# An antibody Fv against a DUF488 domain-containing protein

The surface that this antibody covered on its target, a DUF488 domain-containing protein, was made mostly of loops. A stretch rich in arginine and proline ran through the middle, bordered by aromatic side chains and a few helical residues.

The target sequence was: MGVRVVQLGSPRAAGEGTRIGTVRRPPRGVPKERFAADGWYDVWYPNLAPSAETMKQGQGAETEAAWNAFVRKYRGEMKVPENDRTLDVLAALSHHADFSVGCYCDNEARCHRSVLRALLAEKGAVIAPAP

The starting Fv was: VH: QVQLVQSGAEVKKPGASVKVSCKASGYTSTNYIMNWMRQAPGQGLEWMGWILALRLLTTYADKFQGRVTFTLDTSISTAYMELSRLRSDDTAVYYCARIDVQEPDEEYWGQGTLVTVSS VL: DVVMTQSPLSLPVTLGQPASISCRSSQSLYYQNGVNYLHWYLQKPGQSPQLLIYLGSERASGVPDRFSGSGSGTDFTLKISRVEAEDVGVYYCMQEYHSPSTFGQGTKLEIK

The two are predicted to dock like this:
Amino acid sequence: MGVRVVQLGSPRAAGEGTRIGTVRRPPRGVPKERFAADGWYDVWYPNLAPSAETMKQGQGAETEAAWNAFVRKYRGEMKVPENDRTLDVLAALSHHADFSVGCYCDNEARCHRSVLRALLAEKGAVIAPAP
Amino acid sequence: QVQLVQSGAEVKKPGASVKVSCKASGYTSTNYIMNWMRQAPGQGLEWMGWILALRLLTTYADKFQGRVTFTLDTSISTAYMELSRLRSDDTAVYYCARIDVQEPDEEYWGQGTLVTVSS
Amino acid sequence: DVVMTQSPLSLPVTLGQPASISCRSSQSLYYQNGVNYLHWYLQKPGQSPQLLIYLGSERASGVPDRFSGSGSGTDFTLKISRVEAEDVGVYYCMQEYHSPSTFGQGTKLEIK
Repeated sequence: MGVRVVQLGSPRAAGEGTRIGTVRRPPRGVPKERFAADGWYDVWYPNLAPSAETMKQGQGAETEAAWNAFVRKYRGEMKVPENDRTLDVLAALSHHADFSVGCYCDNEARCHRSVLRALLAEKGAVIAPAP
Repeated sequence: QVQLVQSGAEVKKPGASVKVSCKASGYTSTNYIMNWMRQAPGQGLEWMGWILALRLLTTYADKFQGRVTFTLDTSISTAYMELSRLRSDDTAVYYCARIDVQEPDEEYWGQGTLVTVSS
Repeated sequence: DVVMTQSPLSLPVTLGQPASISCRSSQSLYYQNGVNYLHWYLQKPGQSPQLLIYLGSERASGVPDRFSGSGSGTDFTLKISRVEAEDVGVYYCMQEYHSPSTFGQGTKLEIK
């Protein structure tokens, strides 16, 4: 049981459940019929992704201070009622179902999925270990 | 900046094989697709297939299935396309193109490799 | 396979005048949330193709704002508001929604 935080496009873990694409856009270069089969995602949910401007700031962050500024901005975007309530629902569901959330980047520590992991944990989610 | 440099032009006889290399520089991501296309003289572009770098999964257009192989050597940032049992209608310029799956406008093409098949 | 049909195939244009290229697909390229898996490329003489418009209507980095893409589903249009000499070449539409990815026949733009 629990929510995993994964890189989209990676192999599915045993018992991973539904893979939720918490990214602003679908994967470029991939035909739609391969999204689920090739491990990109089963359902697209862009609301939990950073806005375009915030994403650009995170991608350009070269210092710890710049990265922390991105984290604060993304957390602010996740505080709006729709997103905040969605995170509450996902945290509750993690006690009764297997699913995952994720993004494309190689390094979780410099990707919004690391912040999403922290937000879910703060809401009491059961976080499954990385594969 | 980001560059893809392909191997030089080749002249082959029917029945031979050719292996085109595509070396990337200026990249740090491993989550990308390498597309392969070709263009016969005076003709339009034709998609041959792709290799997904993260999992080394390949997809080939039906026309080339059984004759083409895509590989990727991540240690030297080089993709390869090998086409076997060449025939004269395989004469074309062959292109590699790297597509970042996250950044849709991050698409870069190699300079092309002319492969001439003549008896 | 998805057939991509461009019109016209040859497009002579006077410098400074607008140009328009049509692309029609045999199947819908619409995914969701306004995303269409249709791209436009320009191949200038002696060069590799370069991305101009992606996902139906988004300009690639460095592409002048005189280029625009529109349409959805099966019917797409590339427009150039004022043709310049550097715009000469062959324009291709391309879909990557269904495998195999397919290109239109190309539209050769020339200055007359």

Every structure here was predicted, and every effect came from a computed assessment of the interface, with no experiment to confirm either. Residues are numbered sequentially along each chain. Antibody residues are marked VH or VL, and unmarked residues belong to the target. Each step was compared with the parent sequence, the best design up to that point, and only improvements were carried forward.

## The heavy chain at Arg28, Trp40 and Gln59

The first step was VH Ile99Glu, in CDR-H3, where the isoleucine had rested against Arg28. The variant was predicted to bind worse. The glutamate formed a salt bridge with Arg28 and a hydrogen bond to its backbone, but VH Val101 lost its own backbone bond to Arg28 and its contact with Pro27. With VH Glu107 and VL Glu96 already paired to that arginine, a third acid may have crowded the site with negative charge.

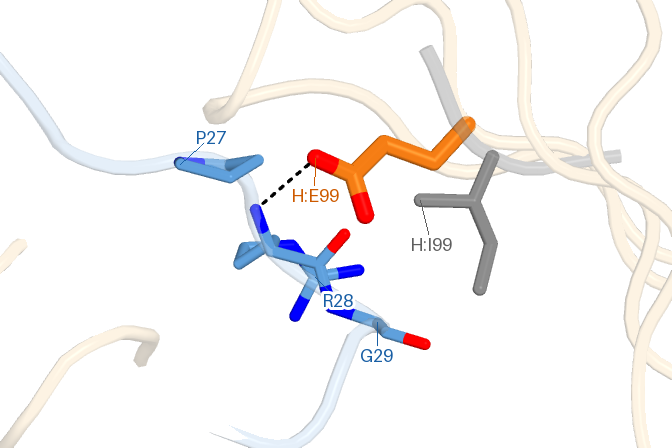
VH Ile99Glu is shown with the old side chain in gray, the new one in orange, and target residues Pro27, Arg28 and Gly29 in blue. Each close-up shows one of several predicted models, with close polar atoms joined by dashes; only those that persist from model to model count as bonds in the text.

Next came VH Leu52Ile, at a CDR-H2 position that lay against Trp40. Predicted affinity was essentially unchanged. Isoleucine kept that contact and also reached Asp38, which suggested that either aliphatic shape could fit.

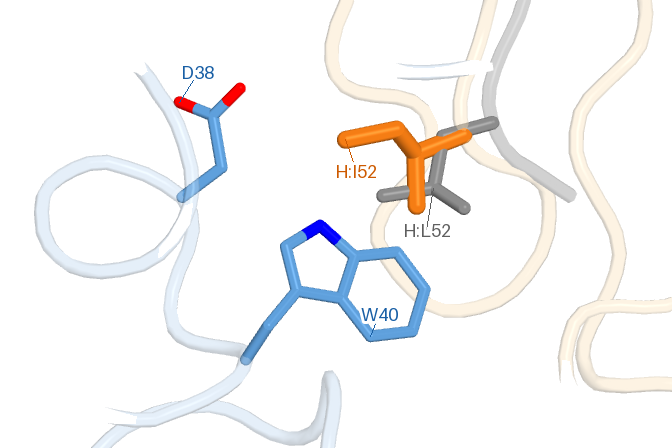
VH Leu52Ile is shown beside Asp38 and Trp40.

VH Glu103His replaced a CDR-H3 glutamate that had hydrogen-bonded to Gln59. Predicted affinity rose, and the mutation entered the parent sequence. The histidine only grazed Gln59, so its own contacts did not explain the gain. Elsewhere, VH Ile33 met Trp40 and VH Asn35 bonded to the Gly29 backbone; that rearrangement, or the removal of a charge, may have helped.

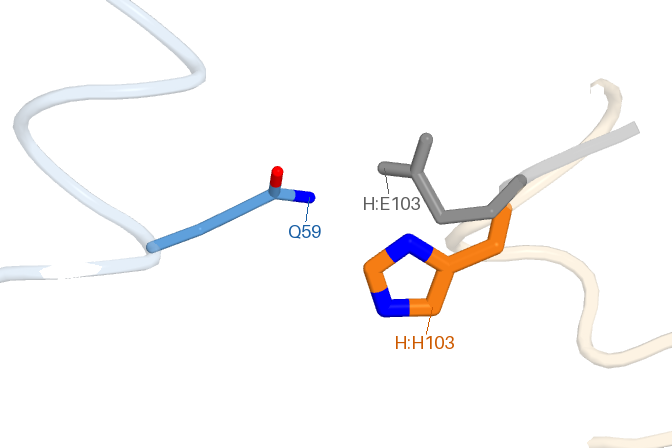
VH Glu103His is shown next to Gln59.

## Around Pro31, Glu33 and Cys105

The following step combined VH Arg55Asn, VL Leu55Phe and VL Ser99Arg. VH Arg55 had lain along Ser10 and Pro11 and bonded to the Asp38 backbone, while VL Leu55 had touched Pro26. VL Ser99 had sat against Pro31, with a backbone hydrogen bond to Glu33. Together, the mutations lowered predicted affinity.

The asparagine made only a bond to the Gly9 backbone, the phenylalanine spread across Arg25, Pro26 and Arg28, and the new arginine kept Pro31 but lost the Glu33 bond. The losses plausibly outweighed the added packing, though no single mutation could be blamed.

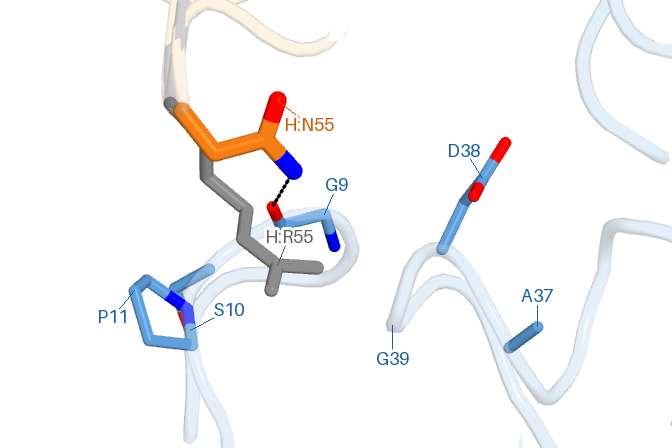
VH Arg55Asn is shown with Gly9, Ser10, Pro11 and Asp38.

VH Gln102Ala shortened a CDR-H3 side chain that had contacted Tyr104 and Cys105. This design was predicted to bind worse. Alanine still touched Cys105, and its backbone bonded to Gln59, but it no longer reached Tyr104. The bond from VH Thr59 to Arg34 also disappeared, so the cost may have been spread over several places.

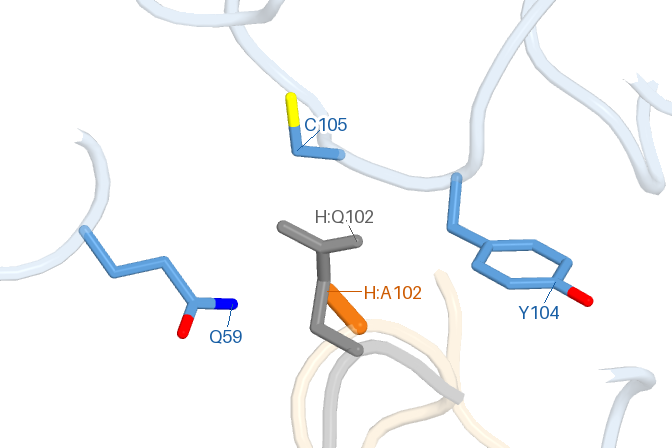
VH Gln102Ala is shown among Gln59, Tyr104 and Cys105.

In CDR-L3, VL Ser99His changed only the serine that met Pro31 and Glu33. Predicted affinity fell sharply. Histidine made scant contact with either residue, and the backbone bond to Glu33 was gone. A bulky ring probably kept this loop from settling close to the target.

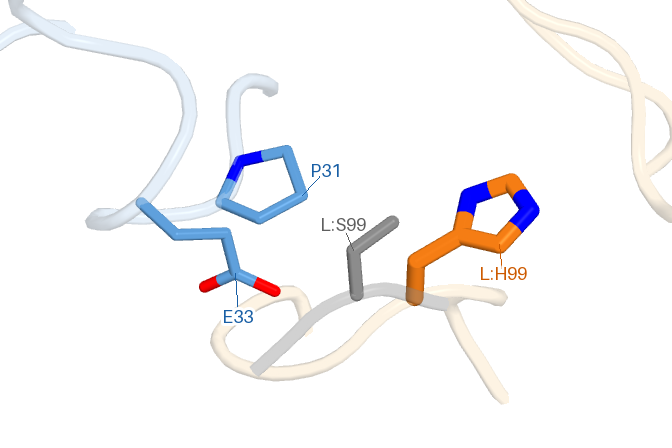
VL Ser99His is shown with Pro31 and Glu33.

Another step joined VH Glu107Gln, VL Tyr54Phe and VL Ser99Gly. The glutamate had formed a salt bridge with Arg28, the framework tyrosine had leaned on the same arginine, and the serine had met Pro31 and Glu33. Predicted affinity held about level. Glutamine hydrogen-bonded to Arg28, phenylalanine preserved the packing, and glycine kept the backbone bond to Glu33. Each replacement seemed to retain enough of the old role, in keeping with a preference for small residues at VL position 99.

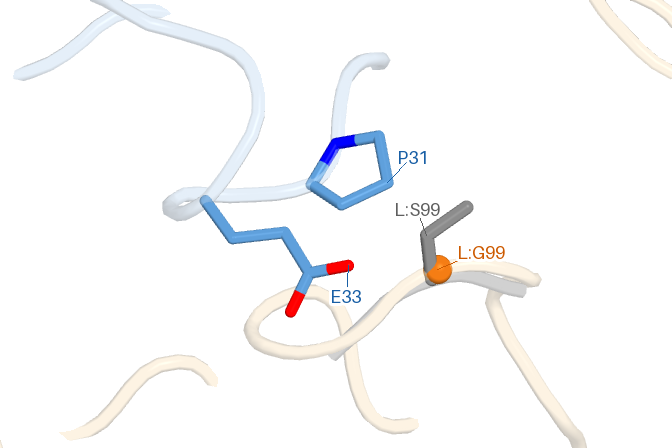
VL Ser99Gly is shown with Pro31 and Glu33.

## CDR-H3 and the patch around Tyr104

VH Val101Phe altered a residue that had touched Trp40 and Tyr104. The variant was predicted to bind better and became the parent sequence. The ring kept both aromatic partners and extended to Pro27 and Val30. It probably filled a hydrophobic patch that valine had only partly covered.

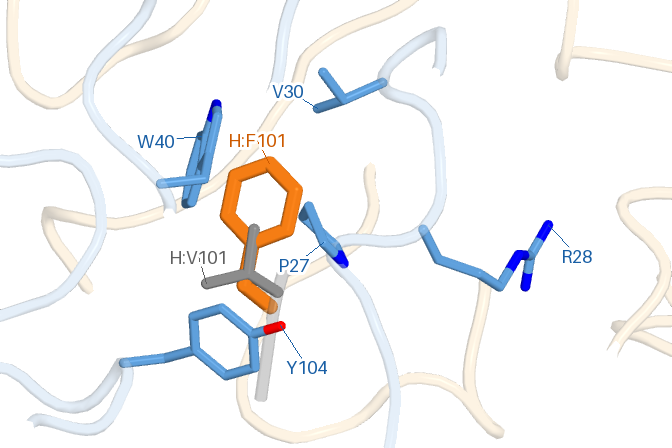
VH Val101Phe is shown among Pro27, Arg28, Val30, Trp40 and Tyr104.

One position along came VH Gln102Ser. In this parent sequence, the glutamine touched Cys105 and bonded to Gln59 through its own backbone. There was little change in predicted affinity. Serine kept the Gln59 bond and added one to the Cys105 backbone, which may have compensated for the lost packing in a way that alanine earlier could not.

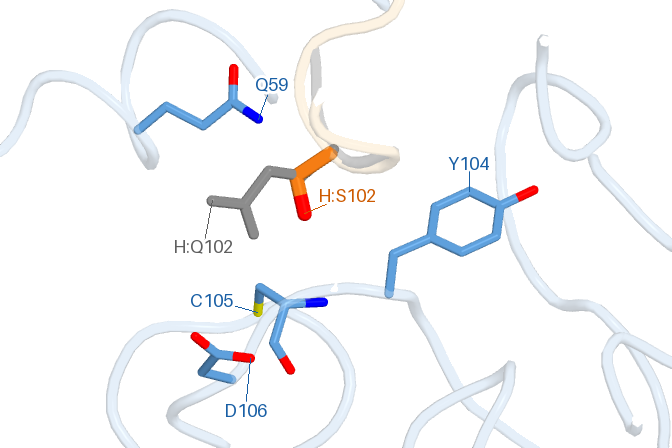
VH Gln102Ser is shown with Gln59, Tyr104, Cys105 and Asp106.

## Where both chains meet Arg28

VL His39Tyr exchanged a CDR-L1 histidine that lay against Arg28. Predicted affinity fell. Tyrosine still touched the arginine, but two neighboring hydrogen bonds vanished, from VL Tyr37 to the Pro27 backbone and from VL Tyr41 to Arg28. The larger ring may have displaced those neighbors.

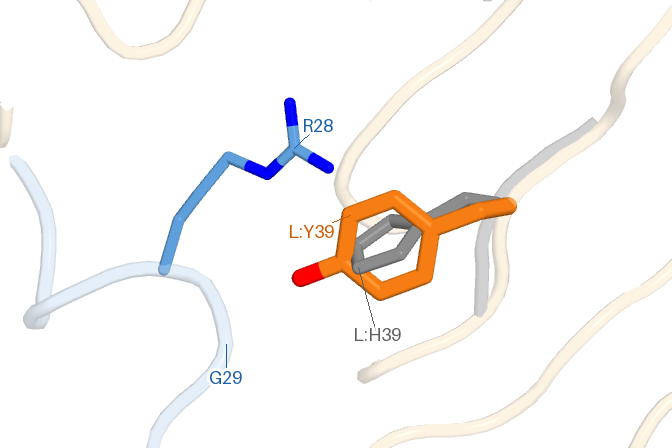
VL His39Tyr is shown beside Arg28 and Gly29.

VH Glu107Asp shortened the CDR-H3 acid that paired with Arg28. This variant was predicted to bind about as well as the parent sequence. Aspartate maintained the salt bridge, although Arg28 lost its hydrogen bond with VL Tyr41 and its salt bridge with VL Glu96. Apparently the arginine did not need every one of its polar partners.

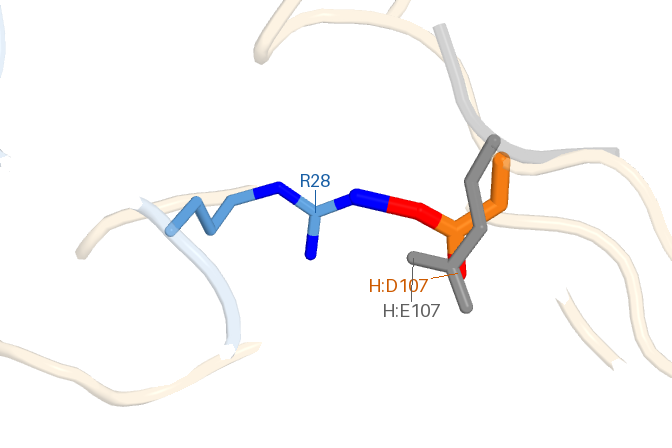
VH Glu107Asp is shown next to Arg28.

Then VH Gln102Ala, VL Tyr37Met and VL Glu96Thr came together. The glutamine had contacted Gln59 and Cys105. The tyrosine had rested on Pro26 and Phe35 and bonded to the Pro27 backbone, while the glutamate had paired with Arg28 and both touched and hydrogen-bonded to Gly29. Predicted affinity rose, and all three mutations passed into the parent sequence.

Alanine preserved the glutamine's contacts, methionine kept only Phe35, and threonine kept only Gly29. The backbone of VH Glu106 gained a bond to Arg28. These sparser contacts did not readily explain the gain, though having less charge to bury near Arg28 might have contributed. The alanine alone had been unfavorable in an earlier parent sequence, and none of the three could be credited individually.

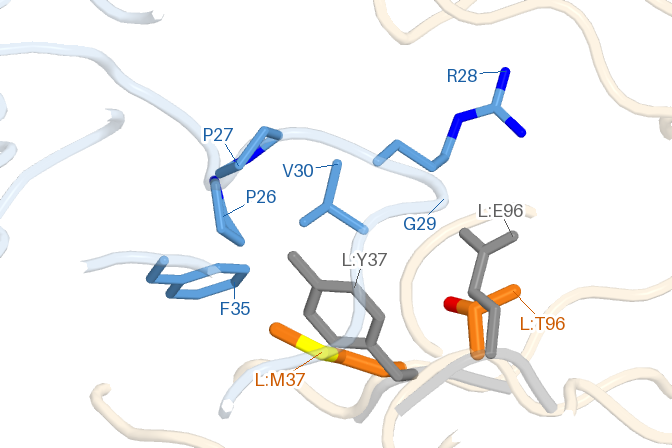
VL Tyr37Met and VL Glu96Thr are shown with the stretch from Pro26 to Val30 and with Phe35.

## Along the stretch from Arg24 to Phe35

The next step brought VH Leu52Tyr, VH Phe101Pro and VH Pro104Asp. The leucine had touched Trp40, the phenylalanine had covered Pro27, Val30, Trp40 and Tyr104, and the proline's backbone had bonded to Arg28. The combination was predicted to bind worse.

Tyrosine added a bond to the Gly9 backbone and aspartate a salt bridge with Arg24, but the new proline fell short of Val30. Losing the aromatic ring, or relocating a proline within CDR-H3, may have cost more than the polar contacts returned, although the effects could not be separated.

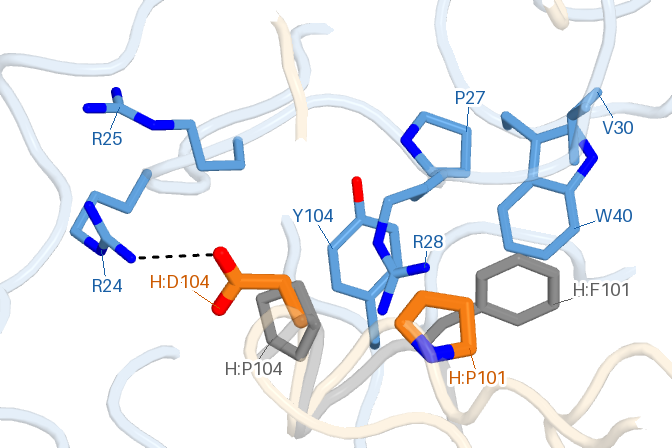
VH Phe101Pro and VH Pro104Asp are shown with Arg24, Arg25, Pro27, Arg28, Val30, Trp40 and Tyr104.

VL Tyr97Trp enlarged a CDR-L3 residue that lay against Lys32 and shared a backbone hydrogen bond with it. Predicted affinity hardly moved. Tryptophan retained both interactions and reached Pro31 and Phe35, while VL Met37 lost Phe35 and VL Tyr31 lost Lys32. The larger ring seemed mostly to take over packing from its neighbors.

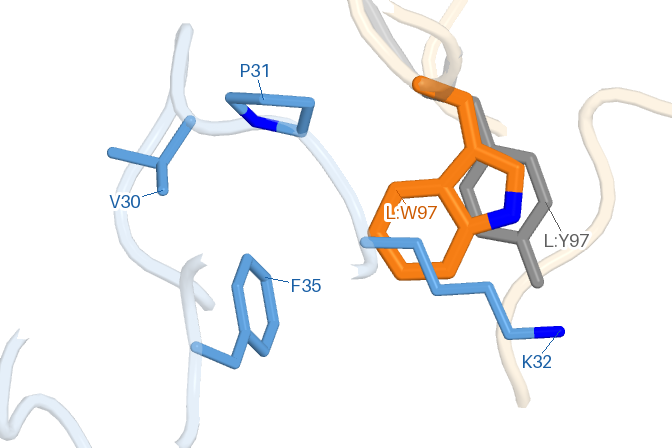
VL Tyr97Trp is shown among Val30, Pro31, Lys32 and Phe35.

## The whole interface

The highest-ranked variant carried VH Val101Phe, VH Gln102Ala, VH Glu103His, VL Tyr37Met and VL Glu96Thr, and it was predicted to bind far better than the starting Fv.

Its sequence was: VH: QVQLVQSGAEVKKPGASVKVSCKASGYTSTNYIMNWMRQAPGQGLEWMGWILALRLLTTYADKFQGRVTFTLDTSISTAYMELSRLRSDDTAVYYCARIDFAHPDEEYWGQGTLVTVSS VL: DVVMTQSPLSLPVTLGQPASISCRSSQSLYYQNGVNMLHWYLQKPGQSPQLLIYLGSERASGVPDRFSGSGSGTDFTLKISRVEAEDVGVYYCMQTYHSPSTFGQGTKLEIK

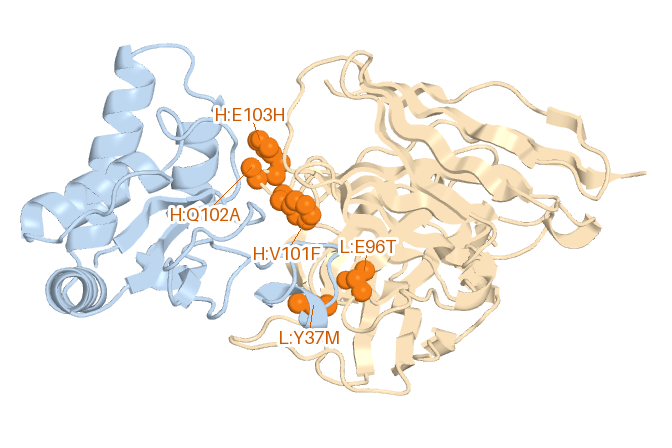
The final complex is shown with the target in pale blue, the antibody in pale orange, and the side chains that differ from the start as orange spheres.

So what did this target want from a binder? The predictions favored a large hydrophobic ring at VH position 101, spanning Pro27, Val30, Trp40 and Tyr104. Around Arg28, they favored packing from VH Ile99 and VL His39, together with a polar partner at VH position 107, where glutamate, aspartate and, in a combined step, glutamine all served. VL position 99 was best kept small, whereas VH position 52 accepted leucine or isoleucine and VL position 97 tyrosine or tryptophan.

Histidine was preferred to glutamate at VH position 103. VH Ala102, VL Met37 and VL Thr96 were supported only as a set. Farther out, VH Thr30 held Asp106, VH Asn31 bonded to the Leu8 and Tyr104 backbones, and VL Tyr31 covered Phe35 and Trp44, though none of these was varied.

The predictions argued against an extra acid at VH position 99, a larger ring at VL position 39 and bulk at VL position 99. A new salt bridge or hydrogen bond did not by itself ensure higher predicted affinity, so each had to be weighed against what the rest of the interface gave up.